# Mutations in an antibody Fv against OB1136

The target was UPF0342 protein OB1136 from *Oceanobacillus iheyensis*.

Target sequence: MANTLDVANNLEQALRESDEFKSLKEAYEAVMGEPTAKQMFENFRDTQLSLQEKQMQGIEITEEEVEKARQVVETVQQHEGISKLMEEEQRLNNLINEISQIITKPLEDLYGTAEQN

Starting heavy chain (HC) and light chain (LC), each numbered sequentially: VH: QVQLVQSGAEVKKPGASVKVSCKAFGYTFTDNNIHWVRQAPGQGLEWVGWIYIDIGITNYAQKFQGRVTMTRDTSISTAYMELSRLRSDDTAVYYCARDNGRYFGVKNLDYWGQGTMVTVSS VL: DIQMTQSPSSVSASVGDRVTIACRASQSIKRQLNWYQQRPGKAPQLLIYAAKYLQSGVPSRFSGSGSGTDFTLTINSLQPEDFATYYCQQSFSDSVTFGGGTKLEIK

In silico complex, binder last:
């Protein structure tokens, strides 16, 4: 049997060379190379992380905080470069989810629906 | 594998309420929001609203504001939609669907329940 | 609300044909447009998101294009299993809306 880690390293390289990753990298570099876009994207990321952190700590998220977060999302959705970066992130995430499903299939086959609970 | 399983068909009289459930499997329920979409017989898709699962805040289509309530019980990974003051034109299949995005939602509905037929007969 | 207009409302085509379905938004939605396939008696399935990206598991004969207000879904080399109704949906507004649907019938 081929070494599992050797095959995994080949997968890493294939991912780096994929259209999905190249497009994401290009979109990321475009946003990070423009100061206004960079700050808008960082504000969006910080808003998401703040809400995630509150959820993990059991701190209540208010309706006012949700409304402000929605306004931040609306702002970045209207920015051409940032919206493209968000789209490419979704695209790459979908690929990674496909790979994860393939990798975990032997375990799913062994345990069946119990793993889904 | 991600799956949404909905409660069974309902027959209601005008003026009654219906509550449809949607149980999620195969992912962390609080990571994604849930939308409700209906389809009258022979008609197209109509968005009813969505619920932020982790914080319980909702956004409803204006047409349903005041008649729809969306809730969830995270302990059993289940979302609910309740529609009150039913009319005959509320007869439809009601779908729940997962929003692929987290927190803010990207409104890409990647997994759908099997649908719940709600019949409102006079 | 953003109105989504699909055309044609129905189309008949043969296996192997190329079919194009149009969707128009009442205002610019950038690239925030999704396409769904609904086979008879089944729930809809996401085909395309962000106007042009294929959802996982969707055959490469499907493609999407457009931005702003005008969008198209193209099916190259139509197959028998593509007999379904297709819906566009804007993801730009907090108030989601769908197009009226295009029923694809195979001759």

All structures and binding outcomes were computed rather than measured.

## HC Phe104 to Tyr, LC Tyr53 to Asp, LC Ser56 to His

HC Phe104 lay against target Phe44, Gln48, Ala69 and Val73, while LC Tyr53 and Ser56 hydrogen-bonded to target Glu88 and Glu98, respectively. The mutant was predicted to bind worse than the starting design. No reliable pose emerged, though LC Asp53 may have repelled target Glu88.

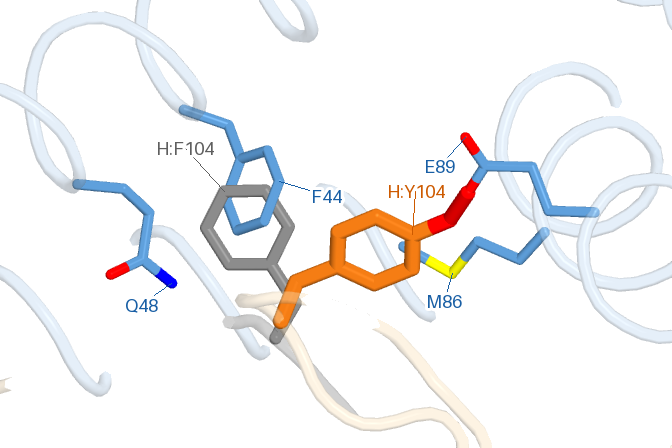
HC Phe104 to Tyr (old side chain gray, new orange) with target Phe44, Gln48, Met86 and Glu89 (blue). These views use one predicted model apiece and draw its polar contacts as dashes; the discussion ignores those that don't recur across predictions.

## HC Asp54 to Tyr

HC Asp54, in CDR-H2, grazed target Gln55. After mutation, the modelled binder held the target more loosely. The tyrosine met target Gln48, Leu51 and Gln52, but LC Arg31 lost its salt bridge to target Glu80, suggesting that the ring fitted this background only at a cost elsewhere.

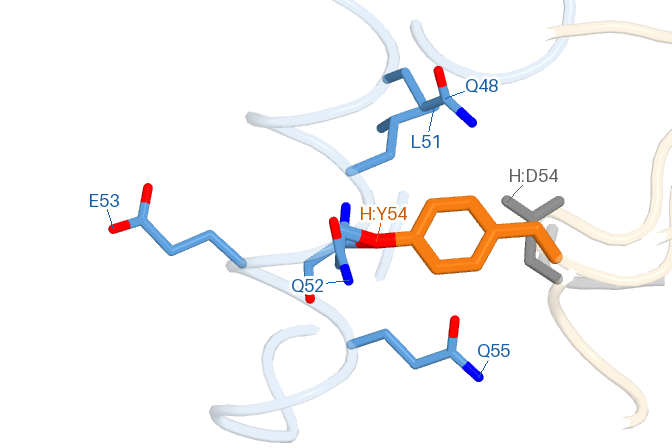
HC Asp54 to Tyr with target Gln48, Leu51 and Gln52.

## HC Arg102 to Ser, HC Phe104 to Thr, LC Gln32 to Thr

HC Phe104 occupied a largely hydrophobic patch, whereas HC Arg102 and LC Gln32 made only marginal contact. The mutant was expected to bind about as avidly as the start, which remained the working design. HC Thr104 hydrogen-bonded to target Gln48, and the pose shifted, bringing HC Trp50 onto target Arg70. These gains may have offset the lost packing.

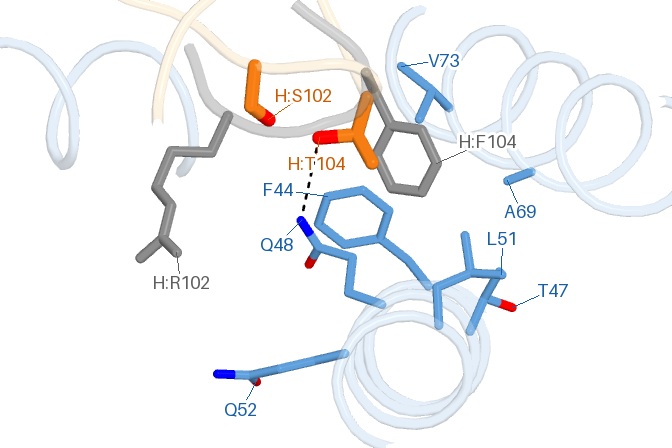
HC Phe104 to Thr and Arg102 to Ser with target Phe44, Gln48 and Val73.

## HC Tyr52 to Glu, HC Asp54 to His, LC Asp94 to Lys

LC Asp94 formed a salt bridge with target Arg70; the two HC residues made little or no contact. Together, the mutations were predicted to weaken binding greatly. The pose was uncertain, but placing a positive charge near the target arginine was a plausible cause.

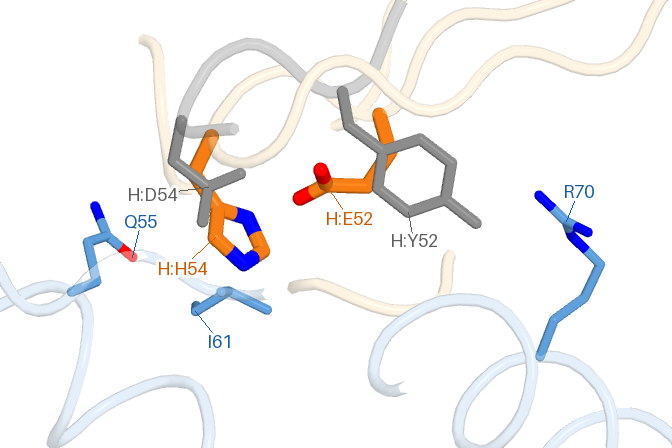
HC Asp54 to His and Tyr52 to Glu with target Gln55, Ile61 and Arg70.

## HC Ile57 to Tyr, LC Lys30 to Ile, LC Tyr53 to Asn

HC Ile57 touched target Val66, LC Lys30 skimmed target Gln78 and Glu80, and LC Tyr53 engaged target Glu88 and Arg91. Computed binding improved greatly, and the mutant became the working design.

In a shifted pose, HC Tyr57 lay along target Glu63, Val66, Glu67 and Arg70, hydrogen-bonding to the arginine. LC Ile30 rested on target Gln78 and Glu80, while LC Asn53 lost the bond to target Glu88. The tyrosine, able to span successive helical turns, probably contributed, although this mutant did not isolate it.

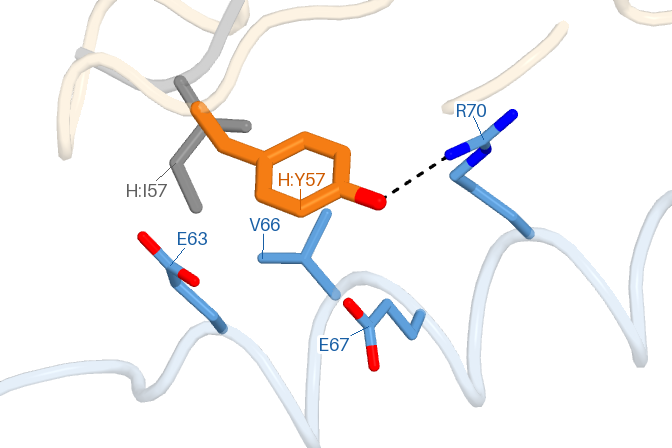
HC Ile57 to Tyr with target Glu63, Val66, Glu67 and Arg70.

## HC Asp54 to Tyr, LC Ile30 to Lys, LC Asn53 to Tyr

HC Asp54 now lay against target Gln55, LC Ile30 against target Gln78 and Glu80, and LC Asn53 against target Arg91. The mutations produced a predicted gain in binding and were kept, restoring the original LC.

LC Lys30 formed a salt bridge with target Glu80, and LC Tyr53 regained its hydrogen bond. HC Tyr54 covered target Gln55 and Ile61 and bonded to the target Ile59 backbone. This differed from its earlier site, so its value probably depended on the pose.

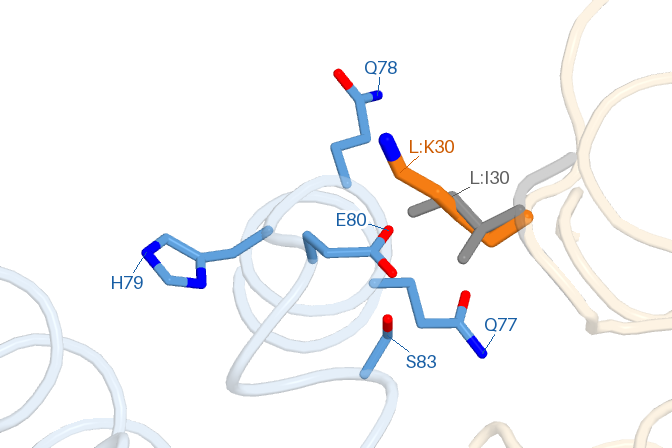
LC Ile30 to Lys with target Gln78 and Glu80.

## HC Asn108 to Thr, LC Arg31 to His, LC Gln55 to Leu

LC Arg31 formed salt bridges with target Glu80 and Glu87 and a hydrogen bond with target Ser83; the other two residues were peripheral. After mutation, the modelled binder held on more loosely than the working design. LC His31 scarcely reached the glutamates, suggesting that a shorter, mostly neutral side chain suited this acidic patch poorly.

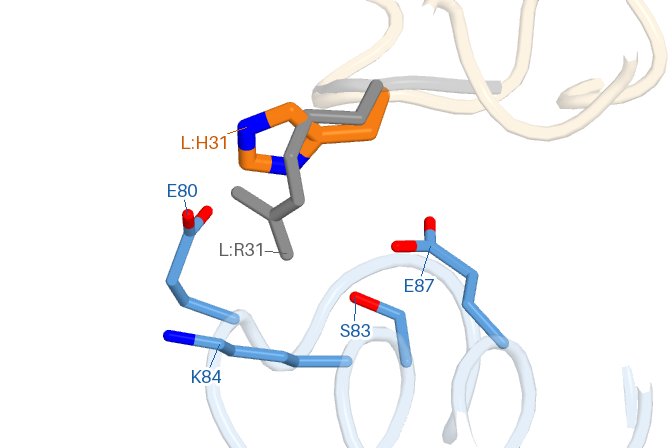
LC Arg31 to His with target Glu80, Ser83 and Glu87.

## HC Arg102 to Tyr

HC Arg102, in CDR-H3, lay across target Glu89, Gln90 and Asn93, its backbone bonded to the glutamine. According to the prediction, the mutant bound slightly better, and it became the working design. Tyrosine kept the same contacts, which therefore did not explain the small gain.

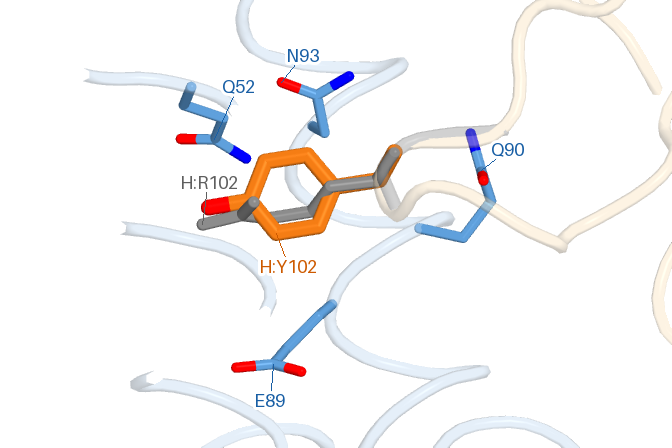
HC Arg102 to Tyr with target Glu89, Gln90 and Asn93.

## HC Phe104 to Tyr

HC Phe104 now sat among target Leu51, Val66, Ala69 and Arg70, with a backbone bond to target Gln48. The mutant held the target about as tightly in the model and was not adopted. Tyrosine preserved these contacts, so its hydroxyl appeared tolerated but of no net use.

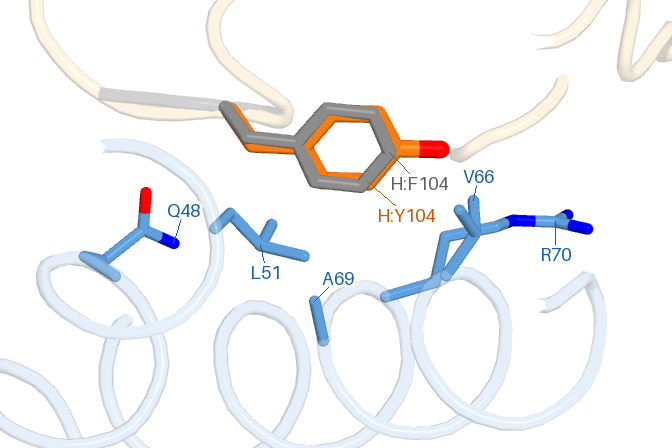
HC Phe104 to Tyr with target Leu51, Val66, Ala69 and Arg70.

## HC Tyr54 to Asp, HC Tyr57 to Ile, LC Lys30 to Ile

The HC tyrosines bonded to target Ile59 and Arg70, and LC Lys30 paired with target Glu80. The mutant was expected to bind less avidly than the working design. All these bonds disappeared, and HC Ile57 reached only target Val66. Lost polar contacts and reduced packing probably both contributed.

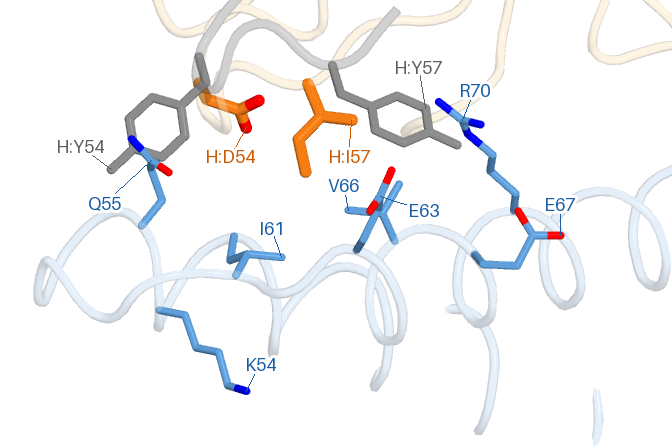
HC Tyr57 to Ile and Tyr54 to Asp with target Gln55, Ile61, Val66 and Arg70.

## HC Tyr54 to Gln, HC Asn100 to Asp, HC Gly105 to Ile

HC Tyr54 engaged the target loop at Ile59 and Ile61, the HC Asn100 backbone bonded to target Gln90, and HC Gly105 brushed target Val73 and Gln77. With these mutations, binding was predicted to weaken slightly. HC Gln54 lost the loop, but HC Asp100 bonded to target Gln90 and HC Ile105 packed against target Val73, perhaps compensating in part.

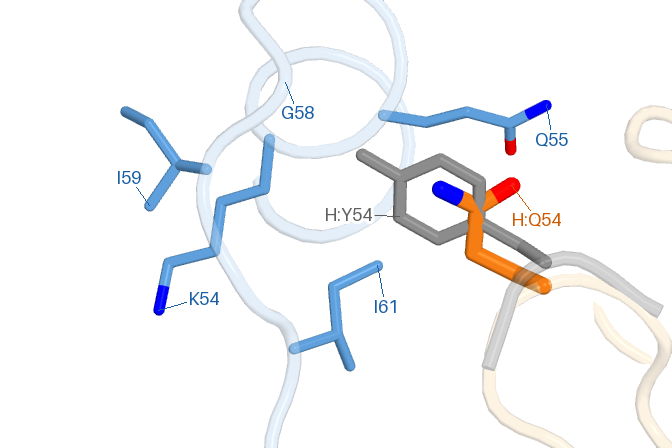
HC Tyr54 to Gln with target Gln55, Ile59 and Ile61.

## HC Phe104 to Leu, LC Tyr53 to Glu, LC Asp94 to Gln

HC Phe104 filled the patch around target Leu51, LC Tyr53 bonded to target Glu88, and LC Asp94 paired with target Arg70. Computed binding was weakened relative to the working design.

HC Leu104 no longer reached target Leu51 or Ala69, and LC Gln94 replaced a salt bridge with neutral contacts. LC Glu53 paired with target Arg91 but sat near the like-charged target Glu88. Any of the three could have been responsible.

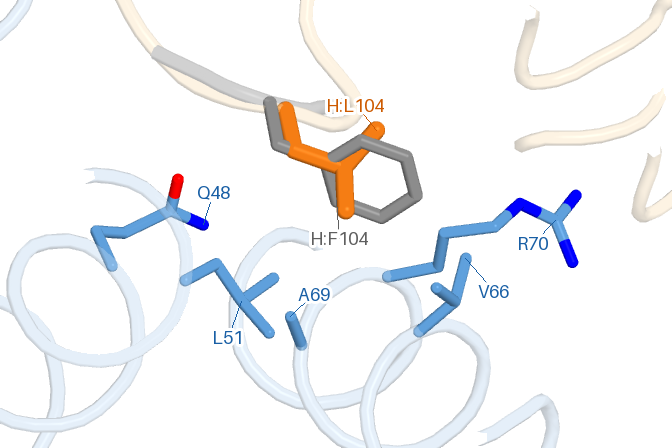
HC Phe104 to Leu with target Leu51, Val66, Ala69 and Arg70.

## HC Tyr52 to Trp, LC Arg31 to His, LC Phe92 to Gln

HC Tyr52 contacted target Gln55, Ile61 and Val66, LC Arg31 bridged target Glu80 and Glu87, and LC Phe92 covered target Gln77 and Gln78. The mutations produced a large loss in predicted binding.

HC Trp52 lacked the tyrosine's hydrogen bond to target Gln55, LC His31 made hydrogen bonds in place of salt bridges, and LC Gln92 made little contact. Simultaneous losses in three loops may have explained the size of the drop.

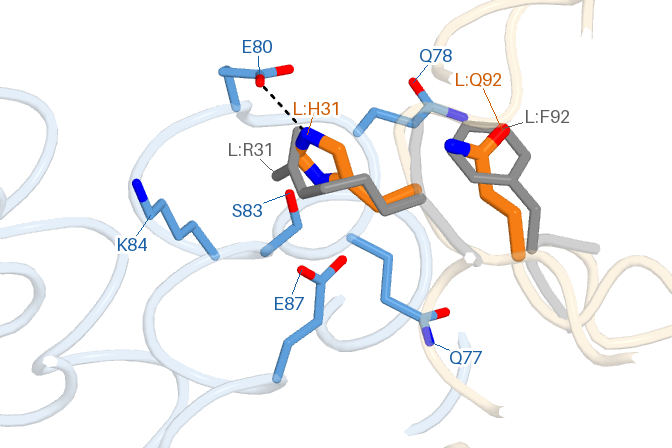
LC Arg31 to His and Phe92 to Gln with target Gln77, Gln78, Glu80 and Glu87.

## HC Tyr57 to Ala

HC Tyr57 stretched along the target helix from Glu63 to Arg70. The alanine mutant was predicted to bind worse. HC Ala57 touched only target Val66, and HC Tyr54 lost its bond to the target loop. This single mutation supported a role for the tyrosine in covering the helix and perhaps in steadying neighboring contacts.

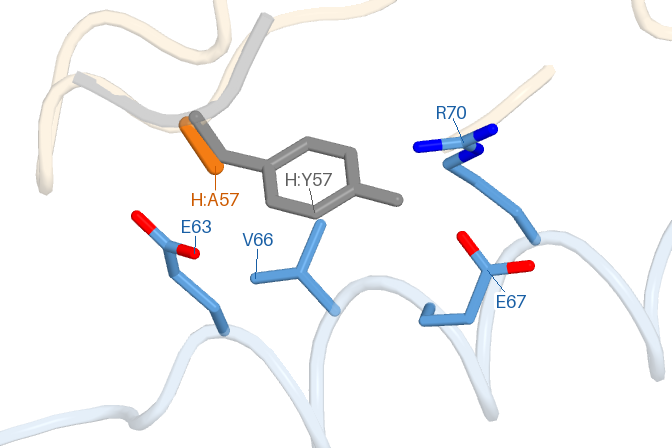
HC Tyr57 to Ala with target Glu63, Val66, Glu67 and Arg70.

## HC Tyr54 to Lys

HC Tyr54 touched target Gln55, Ile59 and Ile61. With lysine there, the modelled binder held the target more loosely. Like glutamine and aspartate, lysine retained only target Gln55, suggesting that engaging the loop depended on the ring and its hydroxyl.

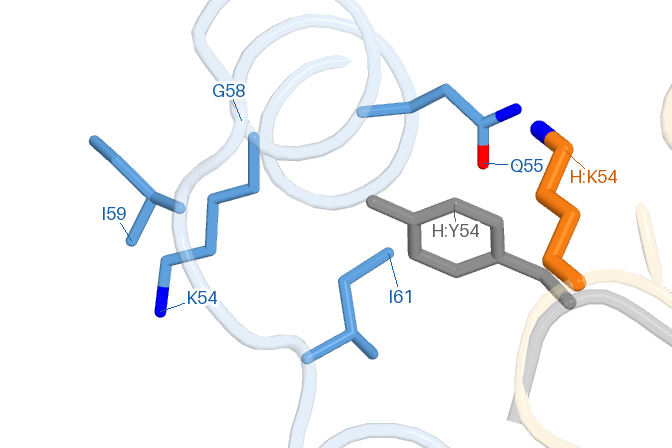
HC Tyr54 to Lys with target Gln55, Ile59 and Ile61.

## HC Ile55 to Tyr, HC Tyr57 to Asn, LC Gln32 to Leu

HC Ile55 nestled against target Ile61, Glu63 and Val66, while HC Tyr57 and LC Gln32 bonded to target Arg70 and Glu87, respectively. The mutant was expected to bind far less avidly.

HC Tyr55 gained hydrogen bonds to the target backbone, but HC Asn57 fell short of target Arg70, and LC Leu32 traded its bond for packing against target Gln77. HC Thr30 and Tyr52 also lost their bonds to target Gln55. The new contacts apparently could not replace those disrupted.

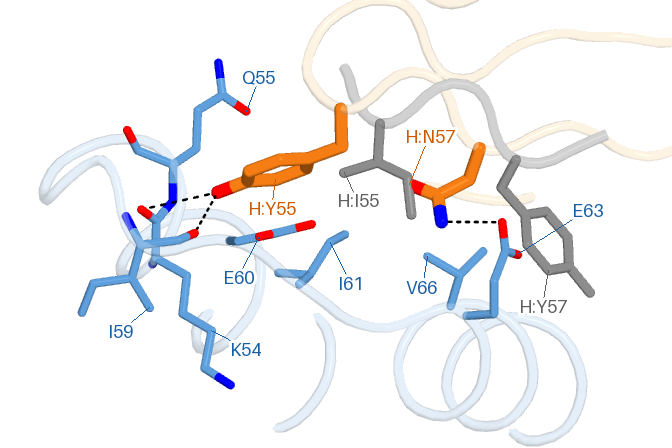
HC Ile55 to Tyr and Tyr57 to Asn with target Gln55, Ile59, Glu63 and Val66.

## Final design and target preferences

The best design carried HC Asp54 to Tyr, HC Ile57 to Tyr and HC Arg102 to Tyr. It was predicted to bind far better than the start, with a confidently modelled interface.

Final sequence: VH: QVQLVQSGAEVKKPGASVKVSCKAFGYTFTDNNIHWVRQAPGQGLEWVGWIYIYIGYTNYAQKFQGRVTMTRDTSISTAYMELSRLRSDDTAVYYCARDNGYYFGVKNLDYWGQGTMVTVSS VL: DIQMTQSPSSVSASVGDRVTIACRASQSIKRQLNWYQQRPGKAPQLLIYAAKYLQSGVPSRFSGSGSGTDFTLTINSLQPEDFATYYCQQSFSDSVTFGGGTKLEIK

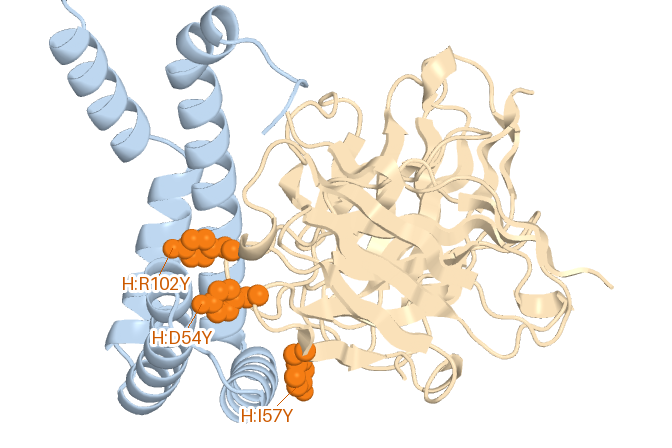
The final complex, with the target pale blue, the binder pale orange and the changed side chains as orange spheres.

The predictions favored tyrosines that combined broad packing with hydrogen bonding: HC Tyr57 along the target helix from Glu63 to Arg70 and, once the pose had shifted, HC Tyr54 against the adjacent loop. HC Tyr52 and Ile55 flanked target Ile61. In CDR-H3, tyrosine was slightly preferred to arginine at HC position 102, and phenylalanine or tyrosine suited HC position 104.

On the LC, the models favored complementary charges, with LC Lys30 and Arg31 facing the acidic patch of target Glu80 and Glu87, and LC Asp94 facing target Arg70. Neutral LC Tyr53 suited the mixed charges of target Glu88 and Arg91.

In the final pose, the predictions argued most directly against removing the rings at HC positions 54 and 57. They also disfavored histidine at LC position 31, an acid at LC position 53 and loss of the acid at LC position 94, although these were tested only alongside other mutations.